The target is a RiboL-PSP-HEPN domain-containing protein.

Target sequence: MIAKSYILENLRNLDAAYKKADSAKHGLYFSKLAVLELCGWIEISMDDMVDRFSKRVLNNEDNLKYVTKDVIRKTSGFDYKQNFRMMIVKTAGICNCERIEDSIPPAVLVPFAAELGNLKSVRDRLAHTYVKGTTASIDAPSVTKARFEPIFVGLKAFDEKLRSIN

Starting nanobody, numbered sequentially: QVQLVESGGGLVQAGGSLRLSCAASGSISDDIFLGWYRQAPGKQREVVATSFGDGYTFYADSVKGRFTISRDNDKNTVDLQMNNLKPEDTADYYCRAIYLDSSGDFADYWGQGTQVTVSS

Predicted structure:
């Protein structure tokens, strides 16, 4: 199951803190934290989804170790095509991945994939901003909250489809 | 090559209403993520409202109950009705659309913006 209550509360609190911030610098901190909180939640949710699926359908201990070590631990991002889709292919197979994608409405799949890519680009820019010590433009926490909805709906749809595979 | 053009911005007194329109050069369908965002001077851009399909509409807490996002498939627009406007609603307002392009890639488009000023 994809849990959402804690991430929603965290994003709401960061958005409120941003609105009350006493400086542009503090507003930037809350904006960065919102991005990092959402990114962390996405990665944990993707890992948990794949882990739960694999533990339900696999019996061979070496194959379960493969999933933990070579799929979950070796995936260090959440881009749809490069990261998430490949986790699904490596655990459920390309045929099941195609069936899942065909069964998800484009109105769910398109914004899910797009927002994962957009958020990854934002996260990558945060690393460059810190290293260079420059002020980079970053969207307010309310934008990060808005990215949550299509990402959650997409993750939930994939989790439900995976749970129906035997 | 989708182009998004916002219109309907302007100066309005607090308590008043405005309707923003975003005209798209490509078809607006149920399969498109649509949104309105805003950026006040000296502030970061923030979400106002988003929509996809029939079942998913999001409003920022600061505008909930006052603003309504909607689609008009006949005019090929996404609109934002803004009621009971407050000075803190002053910003440049931007339209956004995300959809699957003809090459099978996801495409994310932004308009140029329209200015809304709410005077007290």
């Amino acid at each position: 199951m994809i849990a959402k209550s804690y991430i929603l509360e965290n994003l709401r609190n960061l958005d409120a803190a941003y609105k009350k911030a006493d400086s542009a610098k503090h507003g930037l901190y809350f904006s960065k934290l919102a991005v990092l909180e959402l990114c962390g939640w996405i990665e944990i949710s993707m890992d948990d989804m794949v882990d739960r699926f694999s533990k339900r359908v696999l019996n061979n201990e070496d194959n379960l170790k493969y999933v933990t070590k070579d799929v979950i631990r070796k995936t260090s991002g959440f881009d749809y095509k490069q990261n998430f889709r490949m986790m699904i292919v490596k655990t459920a197979g390309i045929c099941n991945c195609e069936r899942i994608e065909d069964s998800i409405p484009p109105a769910v799949l398109v914004p899910f994939a797009a927002e994962l890519g957009n958020l990854k680009s934002v996260r990558d820019r945060l690393a460059h901003t810190y290293v260079k010590g420059t002020t980079a433009s970053i969207d307010a926490p309310s934008v990060t909250k808005a990215r949550f909805e299509p990402i959650f709906v997409g993750l939930k749809a994939f989790d439900e489809k995976l749970r129906s595979i035997n | 090559q989708v182009q998004l053009v916002e219109s309907g911005g302007g100066l309005v007194q607090a308590g008043g209403s405005l309707r923003l329109s975003c005209a798209a050069s490509g078809s607006i369908s149920d399969d498109i993520f649509l949104g309105w965002y805003r950026q006040a001077p000296g502030k970061q851009r923030e979400v106002v409202a988003t929509s996809f399909g029939d079942g998913y509409t999001f409003y920022a807490d600061s505008v909930k109950g006052r603003f309504t996002i909607s689609r008009d498939n006949d005019k090929n627009t996404v609109d934002l009705q803004m009621n009971n406007l407050k000075p803190e609603d002053t910003a440049d307002y931007y339209c956004r659309a995300i959809y699957l392009d003809s090459s099978g890639d996801f495409a994310d488009y932004w308009g140029q913006g329209t200015q809304v000023t709410v005077s007290s």

The structures and outcomes here are computed, not measured, so read every effect on binding as a prediction.

How would p.Phe33Tyr/p.Phe52Asn/p.Phe106Leu change the binder's engagement with the target?

Prediction: It weakens engagement, and the starting design remains the incumbent. The three phenylalanines, one in each CDR loop, cover nonpolar target residues: Phe33 and Phe52 share Pro111 and Pro150, while Phe106 meets Leu109, Val110 and Ala113. Less nonpolar coverage may explain the loss, but the variant cannot be placed reliably.

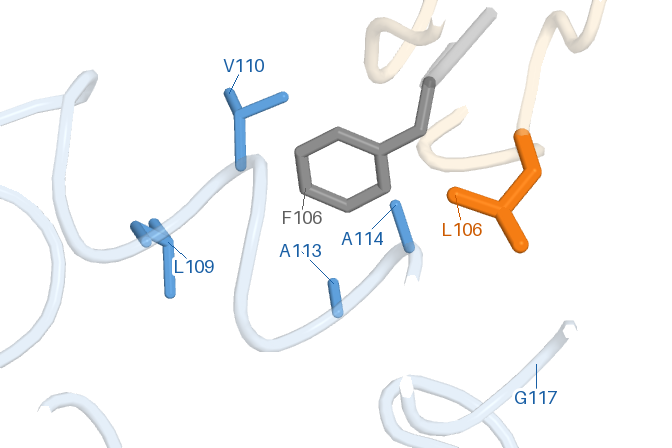
The mutation p.Phe106Leu near target Leu109, Val110 and Ala113, with the old side chain gray, the new one orange and target residues blue. Each close-up shows one of several predicted models, with close polar atoms joined by dashes; a bond that most other predictions lack is treated as absent in the text.

Should I expect p.Asp31Tyr/p.Gly53Tyr to leave binding intact, or change it?

Prediction: Change it, much for the worse. In the incumbent, CDR1 Asp31 rests on target Pro106 and CDR2 Gly53 grazes target Ala107. The new contacts are uncertain, though a ring may not fit where glycine sat.

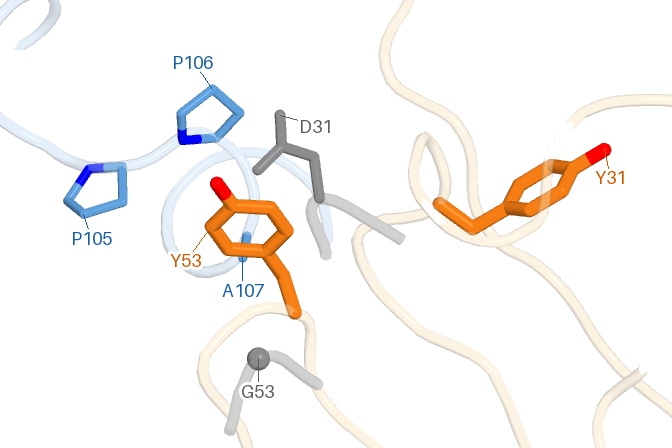
The p.Asp31Tyr/p.Gly53Tyr variant laid onto the incumbent's pose, near target Pro105, Pro106 and Ala107.

Does p.Asp31Asn/p.Gly53Ala/p.Ile98Glu make this a better binder?

Prediction: No, a worse one. Alongside two modest changes, this step puts a charge at CDR3 position 98, where isoleucine lay against target Ala114. Burying a carboxylate could be costly, but no dependable model shows this.

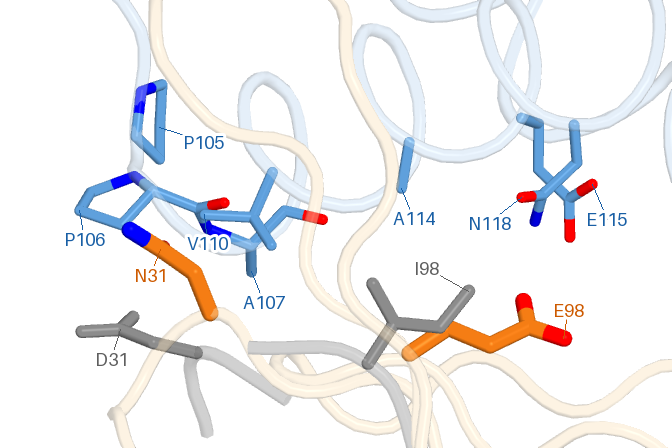
The mutations p.Asp31Asn/p.Ile98Glu overlaid on the incumbent's pose, near target Pro106, Ala114 and Glu115.

Does the p.Asp31Pro/p.Asp108Gln variant bind more tightly than the incumbent?

Prediction: No, binding is weaker. Proline may constrain CDR1, and glutamine may disturb the hydrogen bond from CDR3 Asp108 to target Asn118. With the variant's position unresolved, both are inferences.

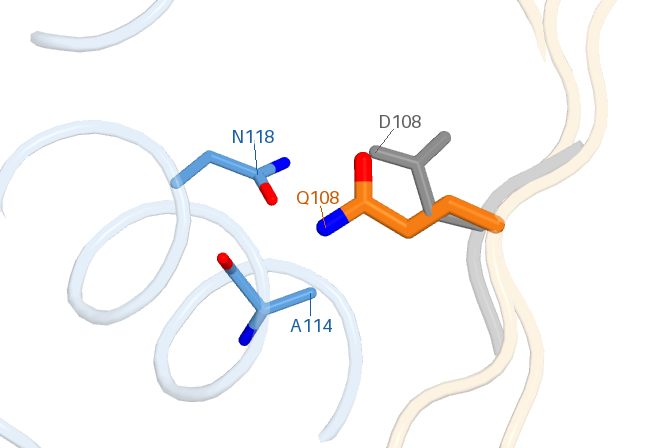
The mutation p.Asp108Gln overlaid on the incumbent's pose, beside target Ala114 and Asn118.

Does p.Phe52Met/p.Tyr99Arg improve complementarity at the interface?

Prediction: No, binding worsens. Flexible methionine may cover target Pro111, Pro150 and Val153 less well than the binder's Phe52 ring, while arginine adds charge where CDR3 Tyr99 only brushed target Val110. Where either new side chain settles is unclear.

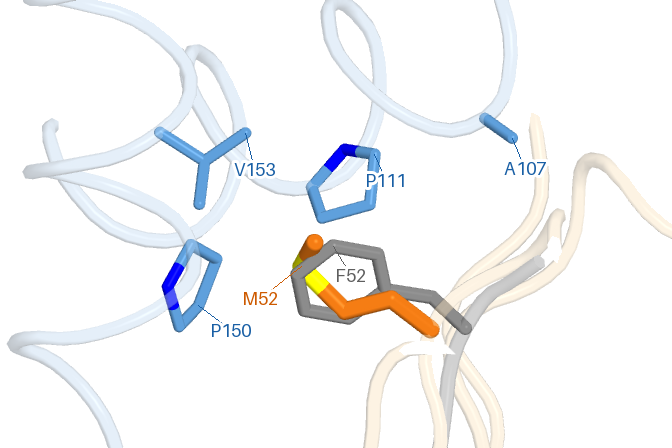
The mutation p.Phe52Met among target Pro111, Pro150 and Val153.

How would p.Tyr56Leu/p.Ile98Arg change engagement with the target?

Prediction: It weakens engagement greatly. CDR2 loses the ring that lay on target Val153, and a long, charged residue replaces the isoleucine against target Ala114. No reliable pose emerges, but setbacks with both charges suggest that position 98 prefers a nonpolar side chain.

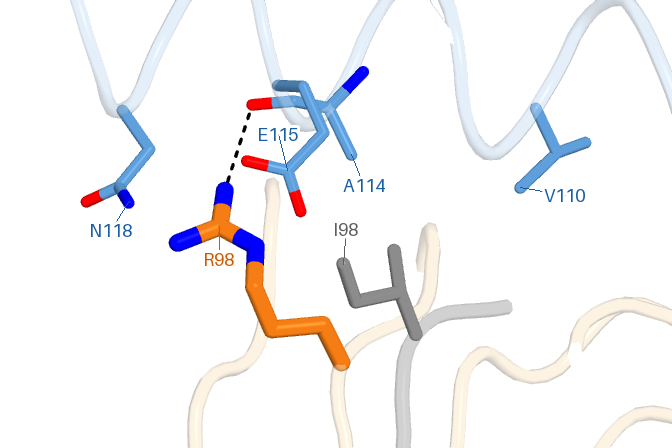
The mutation p.Ile98Arg near target Ala114, Glu115 and Asn118.

Should I expect p.Asp31Arg/p.Phe52Thr/p.Gly53Glu to preserve binding, or change it?

Prediction: Change it, sharply for the worse. This step reverses the charge beside target Pro106, removes the ring against target Pro111 and Pro150, and adds an acid by target Ala107. Any of these could suit such nonpolar surroundings poorly; the resulting arrangement is uncertain.

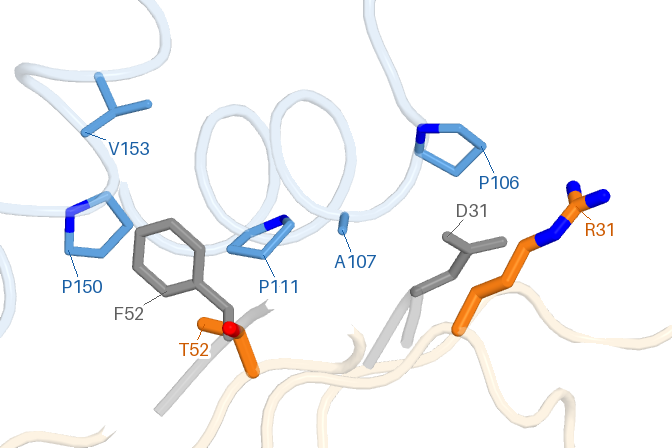
The mutations p.Asp31Arg/p.Phe52Thr with target Pro106, Pro111, Pro150 and Val153.

Does p.Asp31Tyr/p.Ile98Gln make the nanobody a better binder?

Prediction: No, a far worse one. The replaced residues touched target Pro106 and Ala114, respectively, and their successors cannot be placed with confidence. Even uncharged polarity may be unwelcome at position 98, although the tyrosine could also contribute.

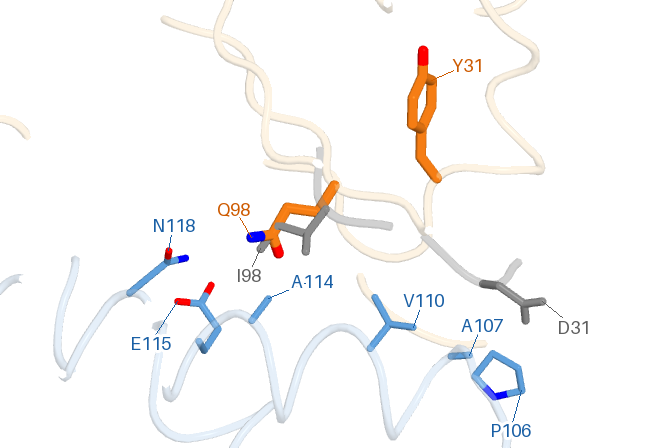
The mutations p.Asp31Tyr/p.Ile98Gln with target Pro106, Ala107, Ala114 and Glu115.

Does the p.Tyr56Trp/p.Phe58Val variant hold the target more tightly than the incumbent?

Prediction: No, its hold is weaker. In CDR2, Tyr56 lay on target Val153 and Phe58 on target Ala146. Enlarging one and shrinking the other may spoil the fit along that helix, though there is no trustworthy pose to check.

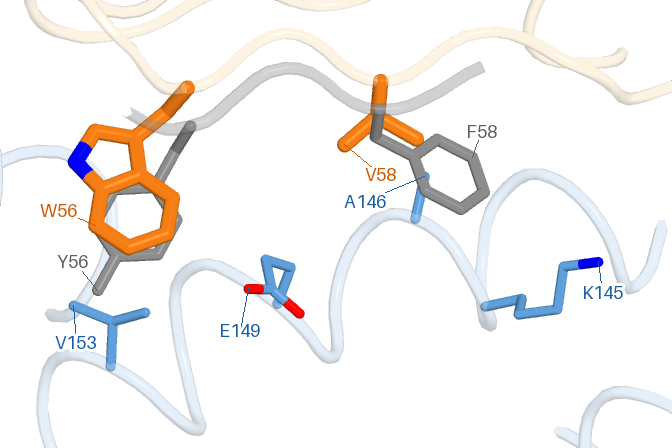
The mutations p.Tyr56Trp/p.Phe58Val along target Lys145, Ala146, Glu149 and Val153.

Does p.Ile32Gly/p.Asp54Met/p.Ala107Val improve the fit with the target?

Prediction: Yes, binding improves greatly, and this variant becomes the incumbent. None of these positions, one per CDR, touches the target steadily before or after. Framework Gln44 even loses its backbone hydrogen bond to target Tyr18 and its packing against target Ile138 and Asp139. The contacts do not explain the gain; altered loop shape is one possibility.

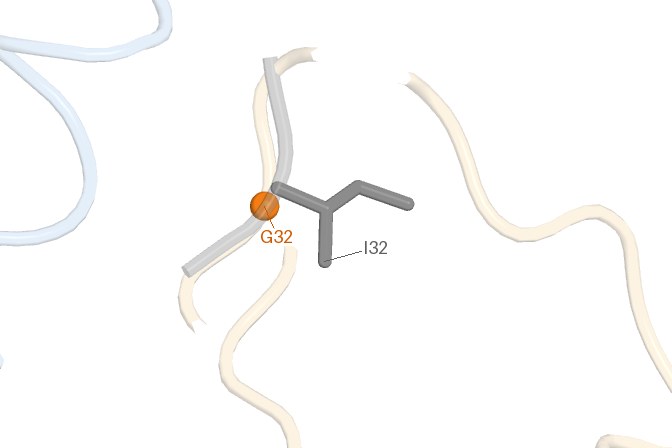
The mutation p.Ile32Gly, with no target residue near enough to draw.

How would p.Asp31Val/p.Phe58Trp change the binder's engagement?

Prediction: It weakens engagement severely. The incumbent's Asp31 now meets target Pro106 and Ala107, and its Phe58 meets target Lys145 and Ala146. Tryptophan may be too bulky there, but the variant's contacts are unresolved.

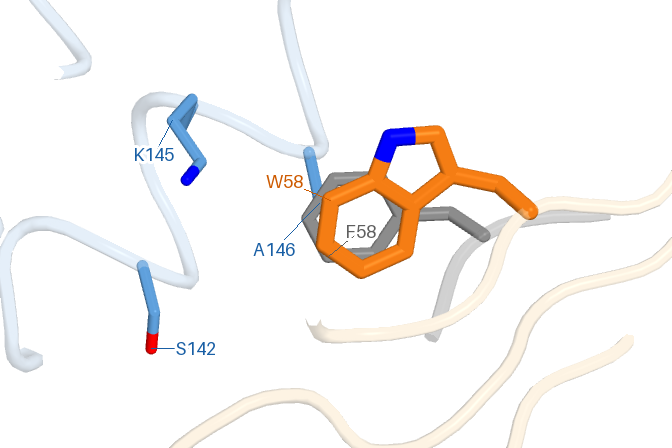
The mutation p.Phe58Trp beside target Ser142, Lys145 and Ala146.

Should I expect p.Phe52Gly/p.Gly53Tyr/p.Phe106Ala to leave binding as it is, or change it?

Prediction: Change it, much for the worse. The binder gives up one ring against target Pro111, Glu149, Pro150 and Val153, and another against target Val110, Ala113 and Ala114. Lost packing or crowding at binder position 53 could be responsible; modelling yields no dependable arrangement.

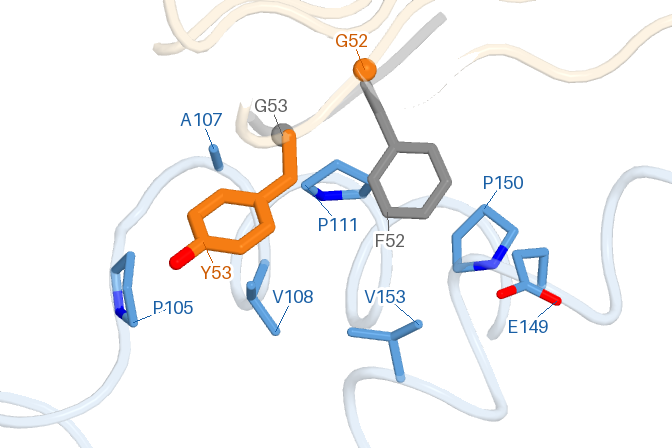
The mutations p.Phe52Gly/p.Gly53Tyr near target Ala107, Pro111, Pro150 and Val153.

Does p.Asp31Tyr/p.Phe106Ala make this a better binder?

Prediction: Yes, it does, and both mutations are carried forward. Binder Tyr31 lacks the aspartate's steady contacts with target Pro106 and Ala107. Binder Ala106 only skims target Val110 and Ala114, where the ring had packed, and Phe52 leaves target Pro111. These losses do not account for the gain. Both mutations appeared in earlier losing steps, so their companions or the background evidently matter.

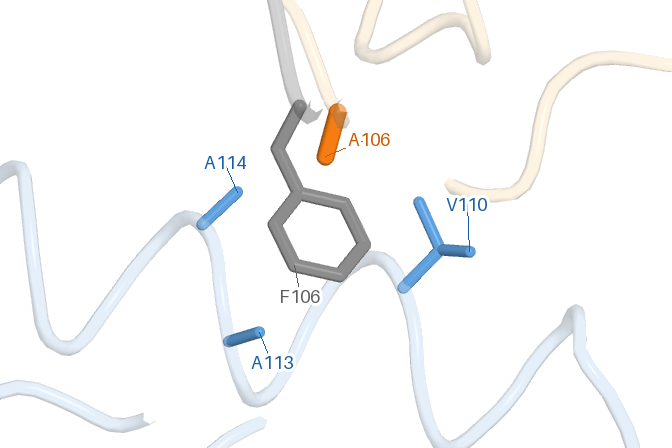
The mutation p.Phe106Ala facing target Val110, Ala113 and Ala114.

Does the p.Phe33Met/p.Gly53Val variant bind more tightly than the incumbent?

Prediction: No, binding is far weaker. Binder Met33 keeps the ring's contact with target Pro111 but not Pro150, and Val53 presses on target Ala107, which glycine only grazed. Elsewhere, binder Tyr56 trades target Val153 for Glu149, Phe52 regains target Pro111, and Gln44 adds a hydrogen bond to the backbone of target Asp139. Despite the added contacts, bulk at position 53 may shift the binder unfavorably.

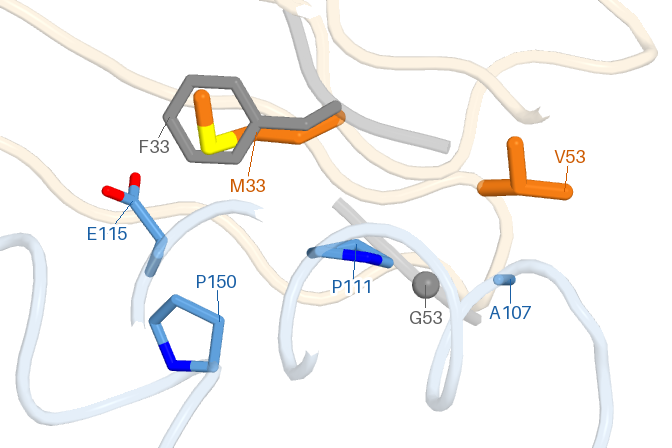
The mutations p.Phe33Met/p.Gly53Val with target Ala107, Pro111 and Pro150.

Does p.Phe33Ser/p.Ile98Phe improve complementarity with the target?

Prediction: Yes, binding improves, giving a new incumbent. Binder Ser33 only brushes target Pro111 and gives up Pro150. Binder Phe98 lies against target Glu115, whereas isoleucine also reached Pro111 and Ala114. Binder Phe52 loses target Val153, but Tyr31 gains target Val110, and Gln44 forms hydrogen bonds with target Tyr18 and the Leu28 backbone. Removing one ring while adding another may let the binder settle better, though neither mutation is tested alone.

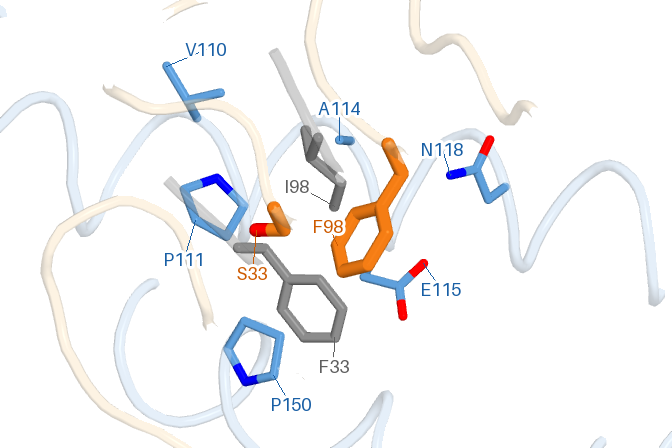
The mutations p.Phe33Ser/p.Ile98Phe with target Pro111, Ala114, Glu115 and Pro150.

How would p.Phe58Tyr/p.Gly104Pro change engagement with the target?

Prediction: It weakens engagement greatly. The ring against target Ala146 and Glu149 acquires a hydroxyl, and proline stiffens CDR3 where glycine lightly touched target Lys81. Either could disturb the fit, but the new contacts cannot be assigned reliably.

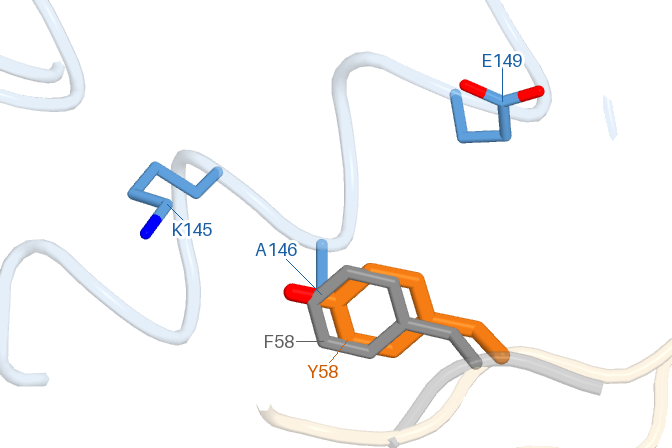
The mutation p.Phe58Tyr beside target Lys145, Ala146 and Glu149.

Which design comes out best overall?

Prediction: The one carrying p.Asp31Tyr/p.Ile32Gly/p.Phe33Ser/p.Asp54Met/p.Ile98Phe/p.Phe106Ala/p.Ala107Val. Its interface is modelled with confidence, and it is expected to bind far better than the starting nanobody.

Its sequence: QVQLVESGGGLVQAGGSLRLSCAASGSISDYGSLGWYRQAPGKQREVVATSFGMGYTFYADSVKGRFTISRDNDKNTVDLQMNNLKPEDTADYYCRAFYLDSSGDAVDYWGQGTQVTVSS

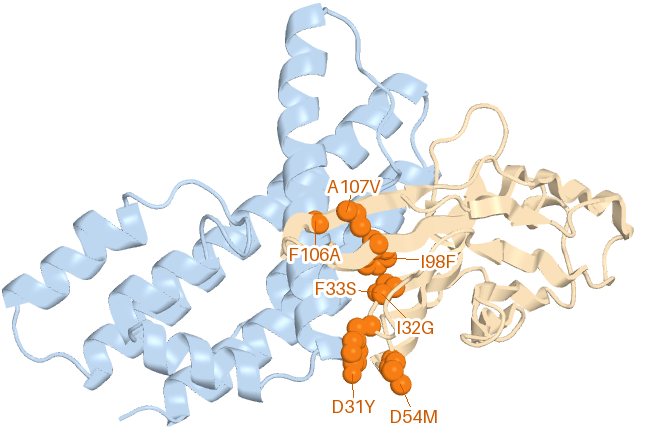
The whole final complex, with the target pale blue, the binder pale orange and side chains that differ from the start as orange spheres.

What does this target want from a binder?

The predictions favor aromatic residues at binder positions 52, 56 and 58, against the target helix bearing Ala146, Glu149, Pro150 and Val153. Binder Tyr31, Phe98, Leu100 and Ala106 cover the target stretch from Pro106 to Gly117. Binder Arg96 and Asp105 form salt bridges with target Glu115 and Lys81, respectively.

The framework also contributes, although no step tests it. Tyr37 and Val47 meet target Val143, Gln44 hydrogen-bonds to target Tyr18 and Ser31, and Arg45 pairs with target Asp139.

In the combinations tried, the predictions favor keeping Gly53, a nonpolar residue at 98, small residues at 33 and 106, and the binder's Gly32, Met54 and Val107 together. They disfavor variants that replace the CDR2 aromatics, enlarge position 53 or make position 98 polar or charged. Because every step combines mutations, each single-position preference remains an inference.